Designing a nanobody against a Bacilli transcriptional regulator

The target is a transcriptional regulator from Bacilli. Its binding site is mostly helices and loops, mixing aromatic and aliphatic side chains with charged ones. All structures and binding outcomes here are computed, not measured.

Target sequence: MILYKLGSIRTNNFNDPEIMKKIGSMWENVFNKYDIENANMYAVYEEYESDYKGDYTLSLYTTKEYDADTIEVSLNDMTLYRCENREEIPKVWAKIWEDEEQNIIERKYDRDFEQYNSDNTINILISTK

Starting nanobody: QVQLQESGGGSVQAGGSLTLSCAASGYENDYYIIGWFRQAPGKENEGVAAILNSGRITTYADSVKGRFTISRDNAKDTVYLRMNSLKPEDTAIYYCASYEPPPSRYGLEVYWGQGTQVTVSS

Predicted complex (target, then binder):
């Protein structure tokens, strides 16, 4: 599928004191610039410096066509972690990190996705070997 | 409401040691990062070390690796930063902060402590 990039930030989960401000501003700018009320949205973790402890780029993408940079991706063959609601997102990421530390999964660190479903569930799709 | 309280700051000569504590309360869940950040005069705030609530996952800034150790007391909601081989460039206000990993648009809050001063004299 083709995804259109609406905004991005460079951050780190563990050592960026501005991480929440960066994410909040990115979403606010995207909502102000684009008509995305009913668009299919993805948060994409990409350009990893190393593993989950390193710097990465977080980007917002949509399937709705815009004059924007694009990526072509397949979500097949990804490891699915399901969130029943948005409050579970941190818990599920913590489990993903624990799973890789225990060698339960082996991550590729190319691109990972948060897919926001219309029923308020979220699929976290992890690229694994 | 999450509340964080730092303690253990003070003055020490270069080569000395200090241990900072971050006491945390008010959590409604168990899935959070506690991180130590520092700000020296005229410098930007920088991450020093962090620990996920499981205590198994830790990270360190390159400038402190091998000198600083972050740990958690399993029986308490307290995170420690043991600082050895202190240098004058470690002089800063040290803050603990807590937030849920990784941040999403649905949980964009960072809780900060009041800060504790560390001064390292040559």
């Amino acid at each position: 599928m083709i995804l259109y990039k609406l905004g991005s930030i460079r951050t780190n989960n563990f050592n960026d004191p501005e991480i929440m401000k960066k994410i909040g501003s990115m979403w606010e700018n995207v909502f102000n610039k684009y008509d995305i009320e009913n668009a299919n949205m993805y948060a994409v973790y990409e350009e990893y410096e190393s593993d989950y402890k390193g710097d990465y780029t977080l980007s917002l993408y949509t399937t709705k066509e815009y004059d924007a940079d694009t990526i072509e991706v397949s979500l097949n063959d990804m490891t699915l972690y399901r969130c029943e609601n948005r409050e579970e997102i941190p818990k599920v990421w913590a489990k993903i990190w624990e799973d890789e530390e225990q060698n339960i999964i082996e991550r590729k660190y190319d691109r990972d996705f948060e897919q926001y479903n219309s029923d308020n569930t979220i699929n976290i799709l992890i690229s694994t070997k | 409401q999450v509340q964080l309280q730092e303690s253990g700051g003070g003055s020490v000569q270069a080569g000395g040691s200090l241990t900072l504590s971050c006491a945390a309360s008010g959590y409604e869940n168990d899935y959070y990062i506690i991180g130590w950040f520092r700000q020296a005069p005229g410098k930007e705030n920088e991450g020093v070390a962090a620990i996920l609530n499981s205590g198994r996952i830790t990270t360190y800034a390159d400038s402190v690796k091998g000198r600083f150790t972050i740990s958690r007391d399993n029986a308490k909601d307290t995170v420690y930063l043991r600082m050895n081989s202190l240098k004058p460039e470690d002089t800063a206000i040290y803050y603990c902060a807590s937030y849920e990993p990784p941040p999403s648009r649905y949980g964009l809050e960072v809780y900060w402590g009041q800060g504790t001063q560390v001064t390292v004299s040559s």

Numbering is sequential along each chain, not an antibody scheme, and residues belong to the binder unless marked as the target's. Initially, CDR2 lies against target Phe14, Lys53 and Trp97, CDR3 reaches target Met20, Trp27 and Trp93, and the framework covers target Pro17.

The first design puts phenylalanine in place of Thr59, isoleucine in place of Pro103 and tryptophan in place of Glu109, which seems to hurt predicted binding badly. In CDR3, Pro103 sits against target Ile19, Met20 and Ile23, whereas isoleucine only skims the surface. Position 59 trades target Lys53 for Asn15, and 109 stays peripheral. The lost proline fit may contribute, and the start remains the working design.

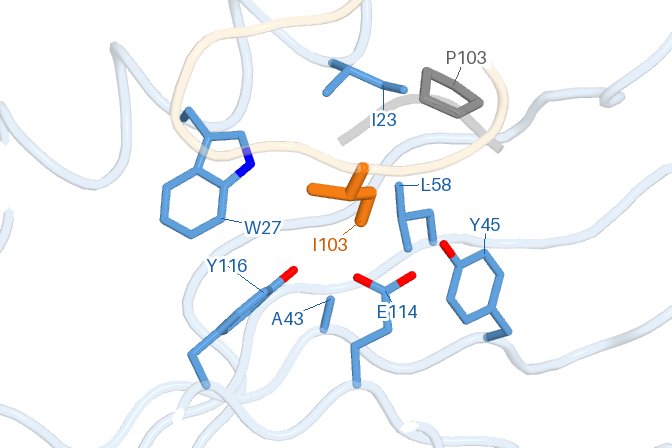
Isoleucine in place of Pro103 near target Ile23 and Tyr45, with the old binder overlaid on the new pose (old side chain gray, new orange, target blue). The close-ups each come from a single predicted structure, whose polar contacts are dashed; some don't hold up in repeat predictions, and the text doesn't count them.

Methionine in place of Val110, in CDR3, strengthens predicted binding. Valine touches target Met20, and the longer, flexible methionine reaches target Pro17 too, plausibly covering more nonpolar surface. Pro102 and Tyr106 also gain target Tyr45 and Phe31, respectively. This becomes the working design.

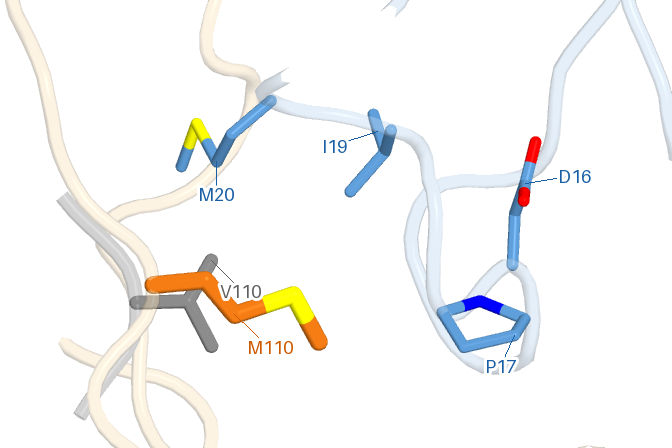
Methionine in place of Val110, with target Pro17 and Met20.

All told, the variant with valine in place of Pro101 is predicted to bind about the same. This CDR3 position keeps target Trp97 and adds target Asn13, but Ser54 loses its hydrogen bond to target Glu98, perhaps offsetting the gain. The mutation is dropped.

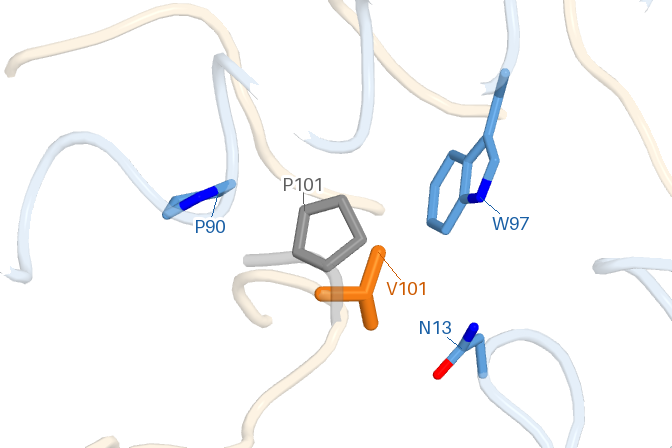
Valine in place of Pro101, with target Asn13, Pro90 and Trp97.

The predicted affinity with valine in place of Leu52, in CDR2, roughly equals the working design's. Valine turns a glancing contact with target Trp97 into real packing, but Ile57 leaves target Phe14 and Tyr106 leaves target Phe31, possibly an even trade. The working design is unchanged.

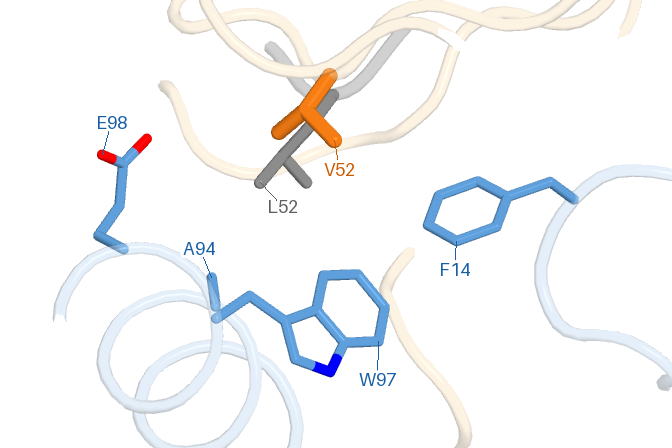
Valine in place of Leu52, with target Phe14 and Trp97.

Leucine in place of Ile33, in CDR1, seems to do nothing to predicted binding. Both isomers rest on target Phe14, suggesting that either shape suits the ring. Isoleucine stays.

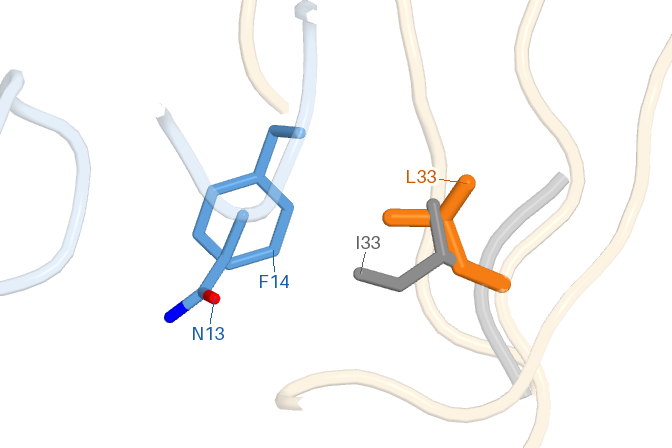
Leucine in place of Ile33, with target Asn13 and Phe14.

Proline in place of Ala50, aspartate in place of Ser104, glutamate in place of Tyr106 and methionine in place of Leu108 together weaken predicted binding greatly. Positions 50 and 108 keep their partners, but 104 loses its hydrogen bonds to target Trp27 and Glu114. Tyr106 lies against target Trp27 and Phe31, while glutamate finds no lasting contact. Those rings probably suit a charged group poorly. None is kept.

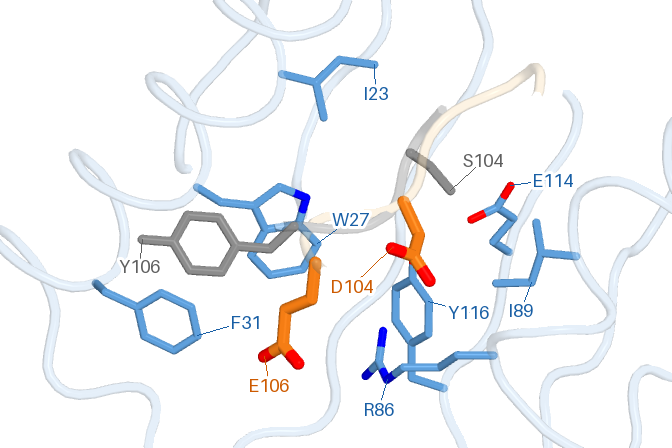
Aspartate in place of Ser104 and glutamate in place of Tyr106, with target Trp27, Phe31 and Glu114.

The variant with aspartate in place of Glu28, tryptophan in place of Tyr99, valine in place of Pro101 and glycine in place of Pro102 is predicted to bind more strongly. Trp99 keeps the hydrogen bond to the target's Asn13 backbone and spans target Phe14 and Met20. Val101 extends from target Trp97 to Pro90, Trp93 and Ala94, while Gly102 gives up most of proline's packing. Position 28 stays off the interface. Since valine alone is neutral, glycine may free the loop to seat it, or the larger ring at 99 may supply the gain. All four enter the working design.

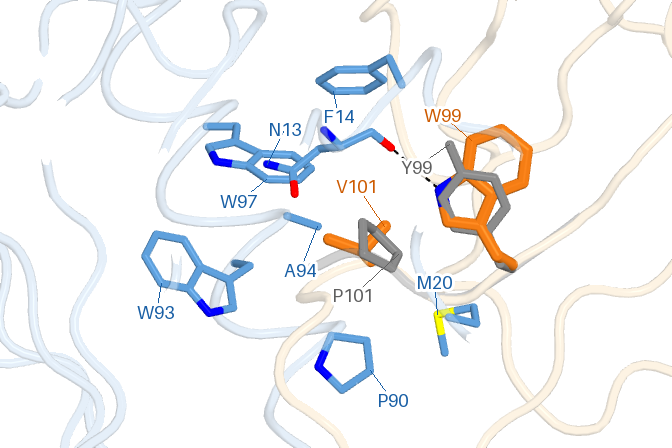
Tryptophan in place of Tyr99 and valine in place of Pro101, with target Phe14, Met20, Trp93 and Trp97.

The computed affinity with leucine in place of Ala50, isoleucine in place of Val101 and glycine in place of Pro103 trails the working design's. The first two keep their partners, but glycine cannot match proline's packing against target Ile19, Ile23 and Tyr45. Losing that rigid, nonpolar ring is a plausible cause, and the set is discarded.

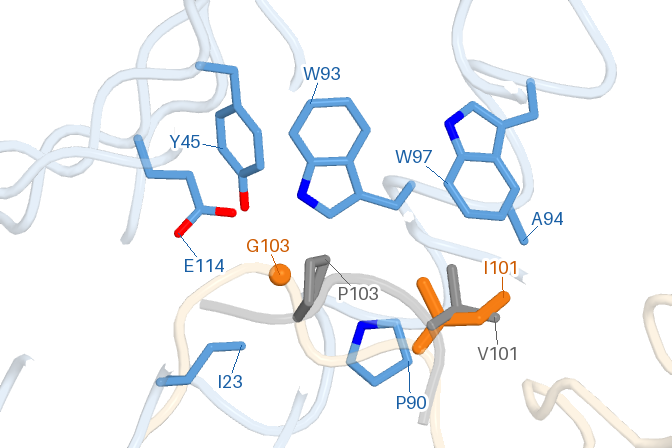
Isoleucine in place of Val101 and glycine in place of Pro103, with target Ile23, Tyr45 and Trp93.

Putting tryptophan in place of Ile33, tyrosine in place of Thr59 and isoleucine in place of Pro103 seems to hurt predicted binding. Trp33 adds target Trp97, but Tyr59 loses target Lys53, and Ile103 again makes only light contact. Hydrophobicity alone may not be enough at 103. Nothing carries forward.

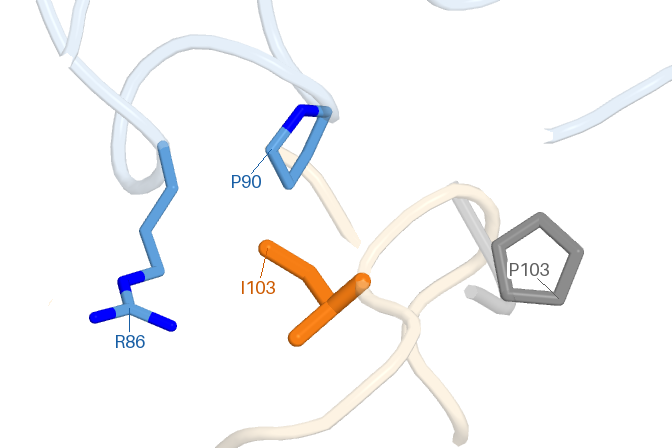
Isoleucine in place of Pro103, with target Arg86 and Pro90 and the old binder overlaid on the new pose.

Glutamine in place of Leu108, in CDR3, leaves predicted binding about as it is. The polar side chain largely lets go of target Met20, while Tyr106 gains a hydrogen bond to target Glu28, which may compensate. Leucine stays.

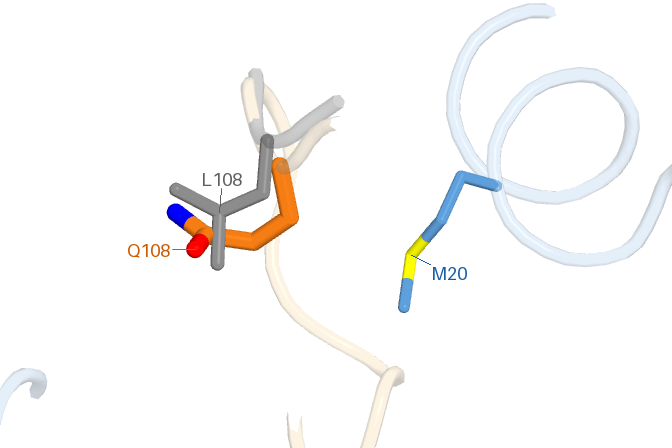
Glutamine in place of Leu108, with target Met20.

All told, the variant with tryptophan in place of Ala50, lysine in place of Ser104 and tryptophan in place of Met110 is predicted to bind more weakly. Both tryptophans add contacts, but lysine abandons target Trp27 and Glu114 for target Thr11, Asn13, Ile19 and Tyr56. Trp99 loses target Met20 and Pro103 loses target Ile19, suggesting that the added bulk displaces CDR3. The set is dropped.

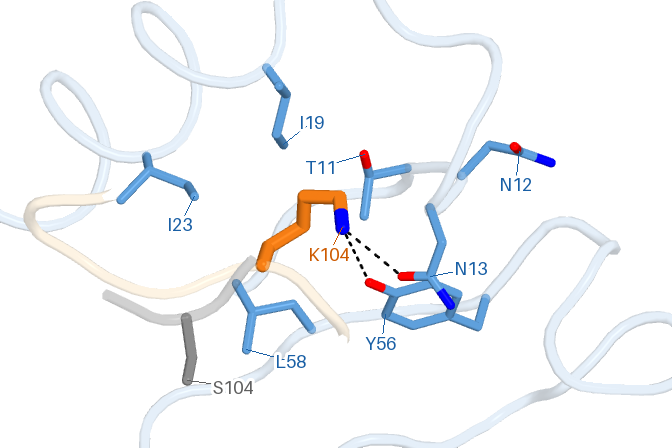
Lysine in place of Ser104, with target Thr11, Asn13, Ile19 and Tyr56.

The modelled affinity with phenylalanine in place of Glu109 about equals the working design's. Either side chain merely brushes target Met20, so the ring apparently finds little to cover. Glutamate stays.

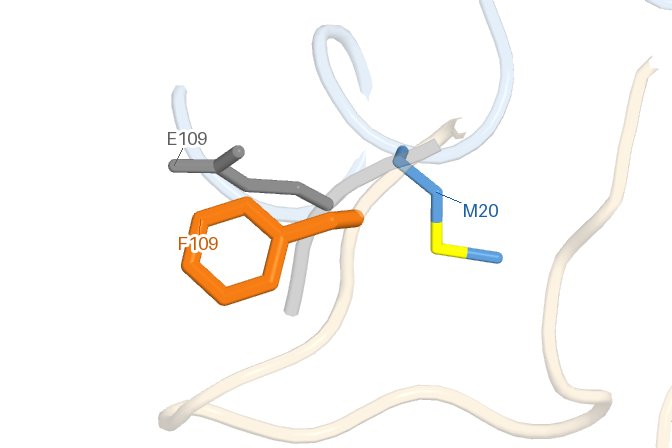
Phenylalanine in place of Glu109, with target Met20.

Serine in place of Thr59, aspartate in place of Ser104 and valine in place of Tyr106 seem to make little difference to predicted binding. Ser59 loses target Lys53. Asp104 keeps the backbone hydrogen bond to target Trp27 and exchanges target Glu114 for a salt bridge with target Arg86. Val106 loses target Phe31 but holds target Gly24 and Trp27. Aspartate thus looks tolerable at 104, perhaps provided 106 stays engaged. None is adopted.

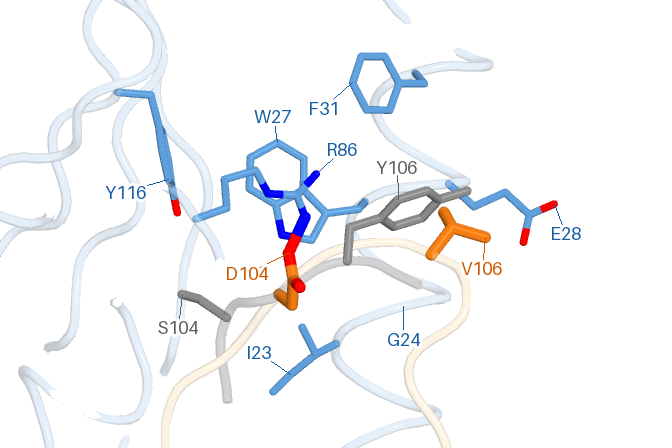
Aspartate in place of Ser104 and valine in place of Tyr106, with target Gly24, Trp27 and Arg86.

In CDR2, valine in place of Leu52, isoleucine in place of Asn53 and threonine in place of Gly55 strengthen predicted binding. Position 52 moves from target Ala94 to the rings of target Phe14 and Trp97, and threonine settles against target Glu98, which glycine hardly reaches. Position 53 has no stable contact either way, and Tyr106 gains a hydrogen bond to target Glu28. Valine alone is neutral in the earlier background, so the gain may depend on its neighbours. All three join the working design.

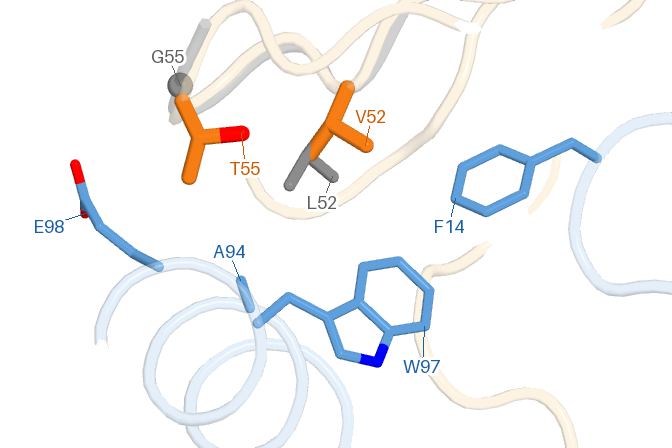
Valine in place of Leu52 and threonine in place of Gly55, with target Phe14, Trp97 and Glu98.

The variant with proline in place of Leu108 is expected to bind much the same. Both residues meet target Met20, so the smaller ring apparently serves as well. Leucine is retained.

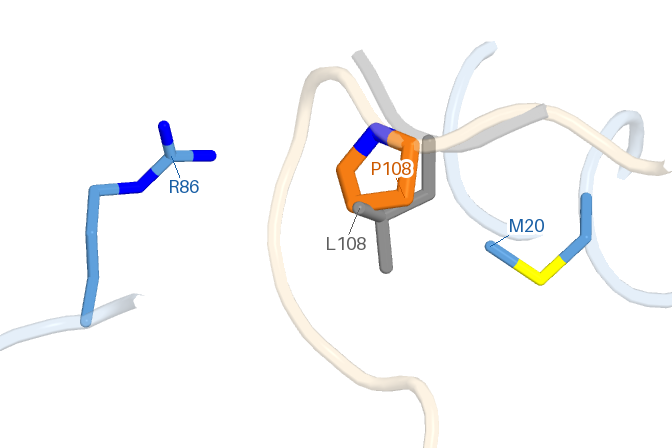
Proline in place of Leu108, with target Met20 and Arg86.

The predicted affinity with glycine in place of Ala50, tryptophan in place of Ser54, tyrosine in place of Ile57 and tyrosine in place of Glu100 falls far below the working design's. Tyr100 keeps target Pro90, and Trp54 gains packing on target Ala94, Trp97 and Glu98. However, Gly50 loses target Phe14, and position 57 swaps target Tyr52, Trp97 and Glu101 for target Phe14 and Lys53. Val52 and Thr55 lose packing, and Thr58 loses its backbone hydrogen bond to target Lys53. The large rings may push CDR2 out of place. The set is discarded.

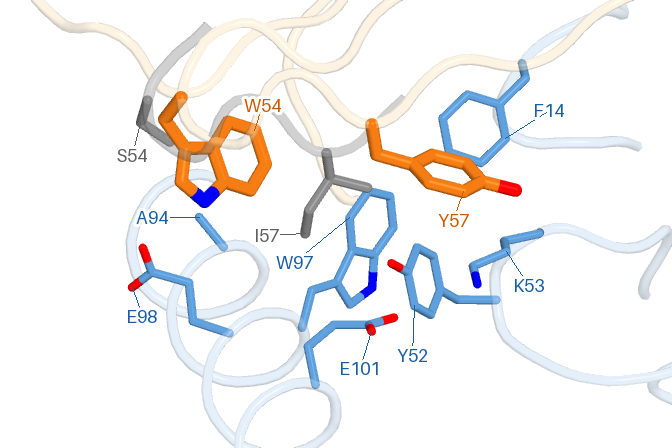
Tyrosine in place of Ile57 and tryptophan in place of Ser54, with target Phe14, Lys53, Trp97 and Glu98.

Glutamate in place of Asp30, in CDR1, seems to leave predicted binding unchanged. Neither acid holds a contact with the target, and aspartate stays.

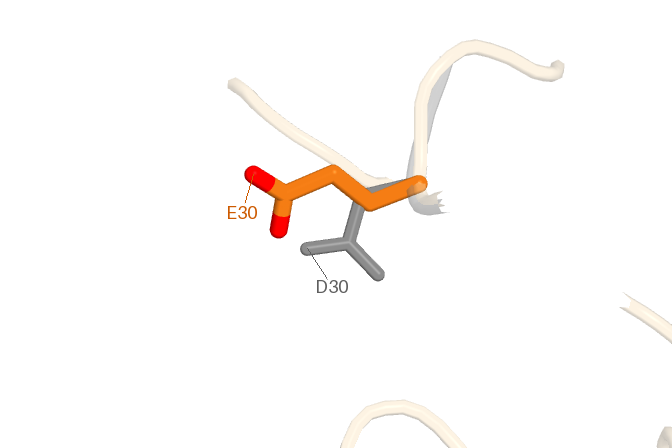
Glutamate in place of Asp30, with no target residue close enough to draw.

The best design overall carries Asp28, Val52, Ile53, Thr55, Trp99, Val101, Gly102 and Met110. It is predicted to bind far better than the start, with a confidently modelled interface.

Final sequence: QVQLQESGGGSVQAGGSLTLSCAASGYDNDYYIIGWFRQAPGKENEGVAAIVISTRITTYADSVKGRFTISRDNAKDTVYLRMNSLKPEDTAIYYCASWEVGPSRYGLEMYWGQGTQVTVSS

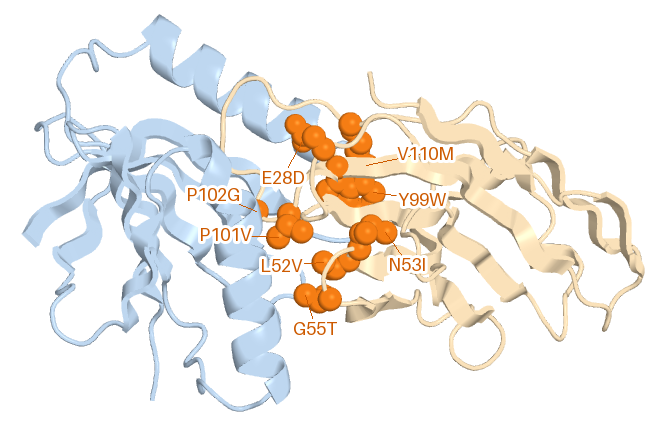
The final complex, target pale blue and binder pale orange, with side chains that differ from the start as orange spheres.

The predictions favor closely fitting nonpolar side chains around target Phe14, Pro17, Met20 and Trp97. Methionine at 110 is the only gain isolated by a single mutation. Tryptophan at 99, valine at 101 and glycine at 102 are favored as part of one group, and valine at 52 and threonine at 55 as part of another. The favored designs also keep a small alanine at 50, isoleucine at 57, proline at 103 against target Ile19 and Ile23, a small hydrogen-bonding residue at 104, and an uncharged side chain at 106 that packs against target Trp27.

The predictions disfavor replacing Pro103 or Ala50, crowding CDR2 with aromatics, and placing lysine at 104 or glutamate at 106, though each warning comes from combined mutations. Single changes at 30, 33, 108 and 109 make little difference.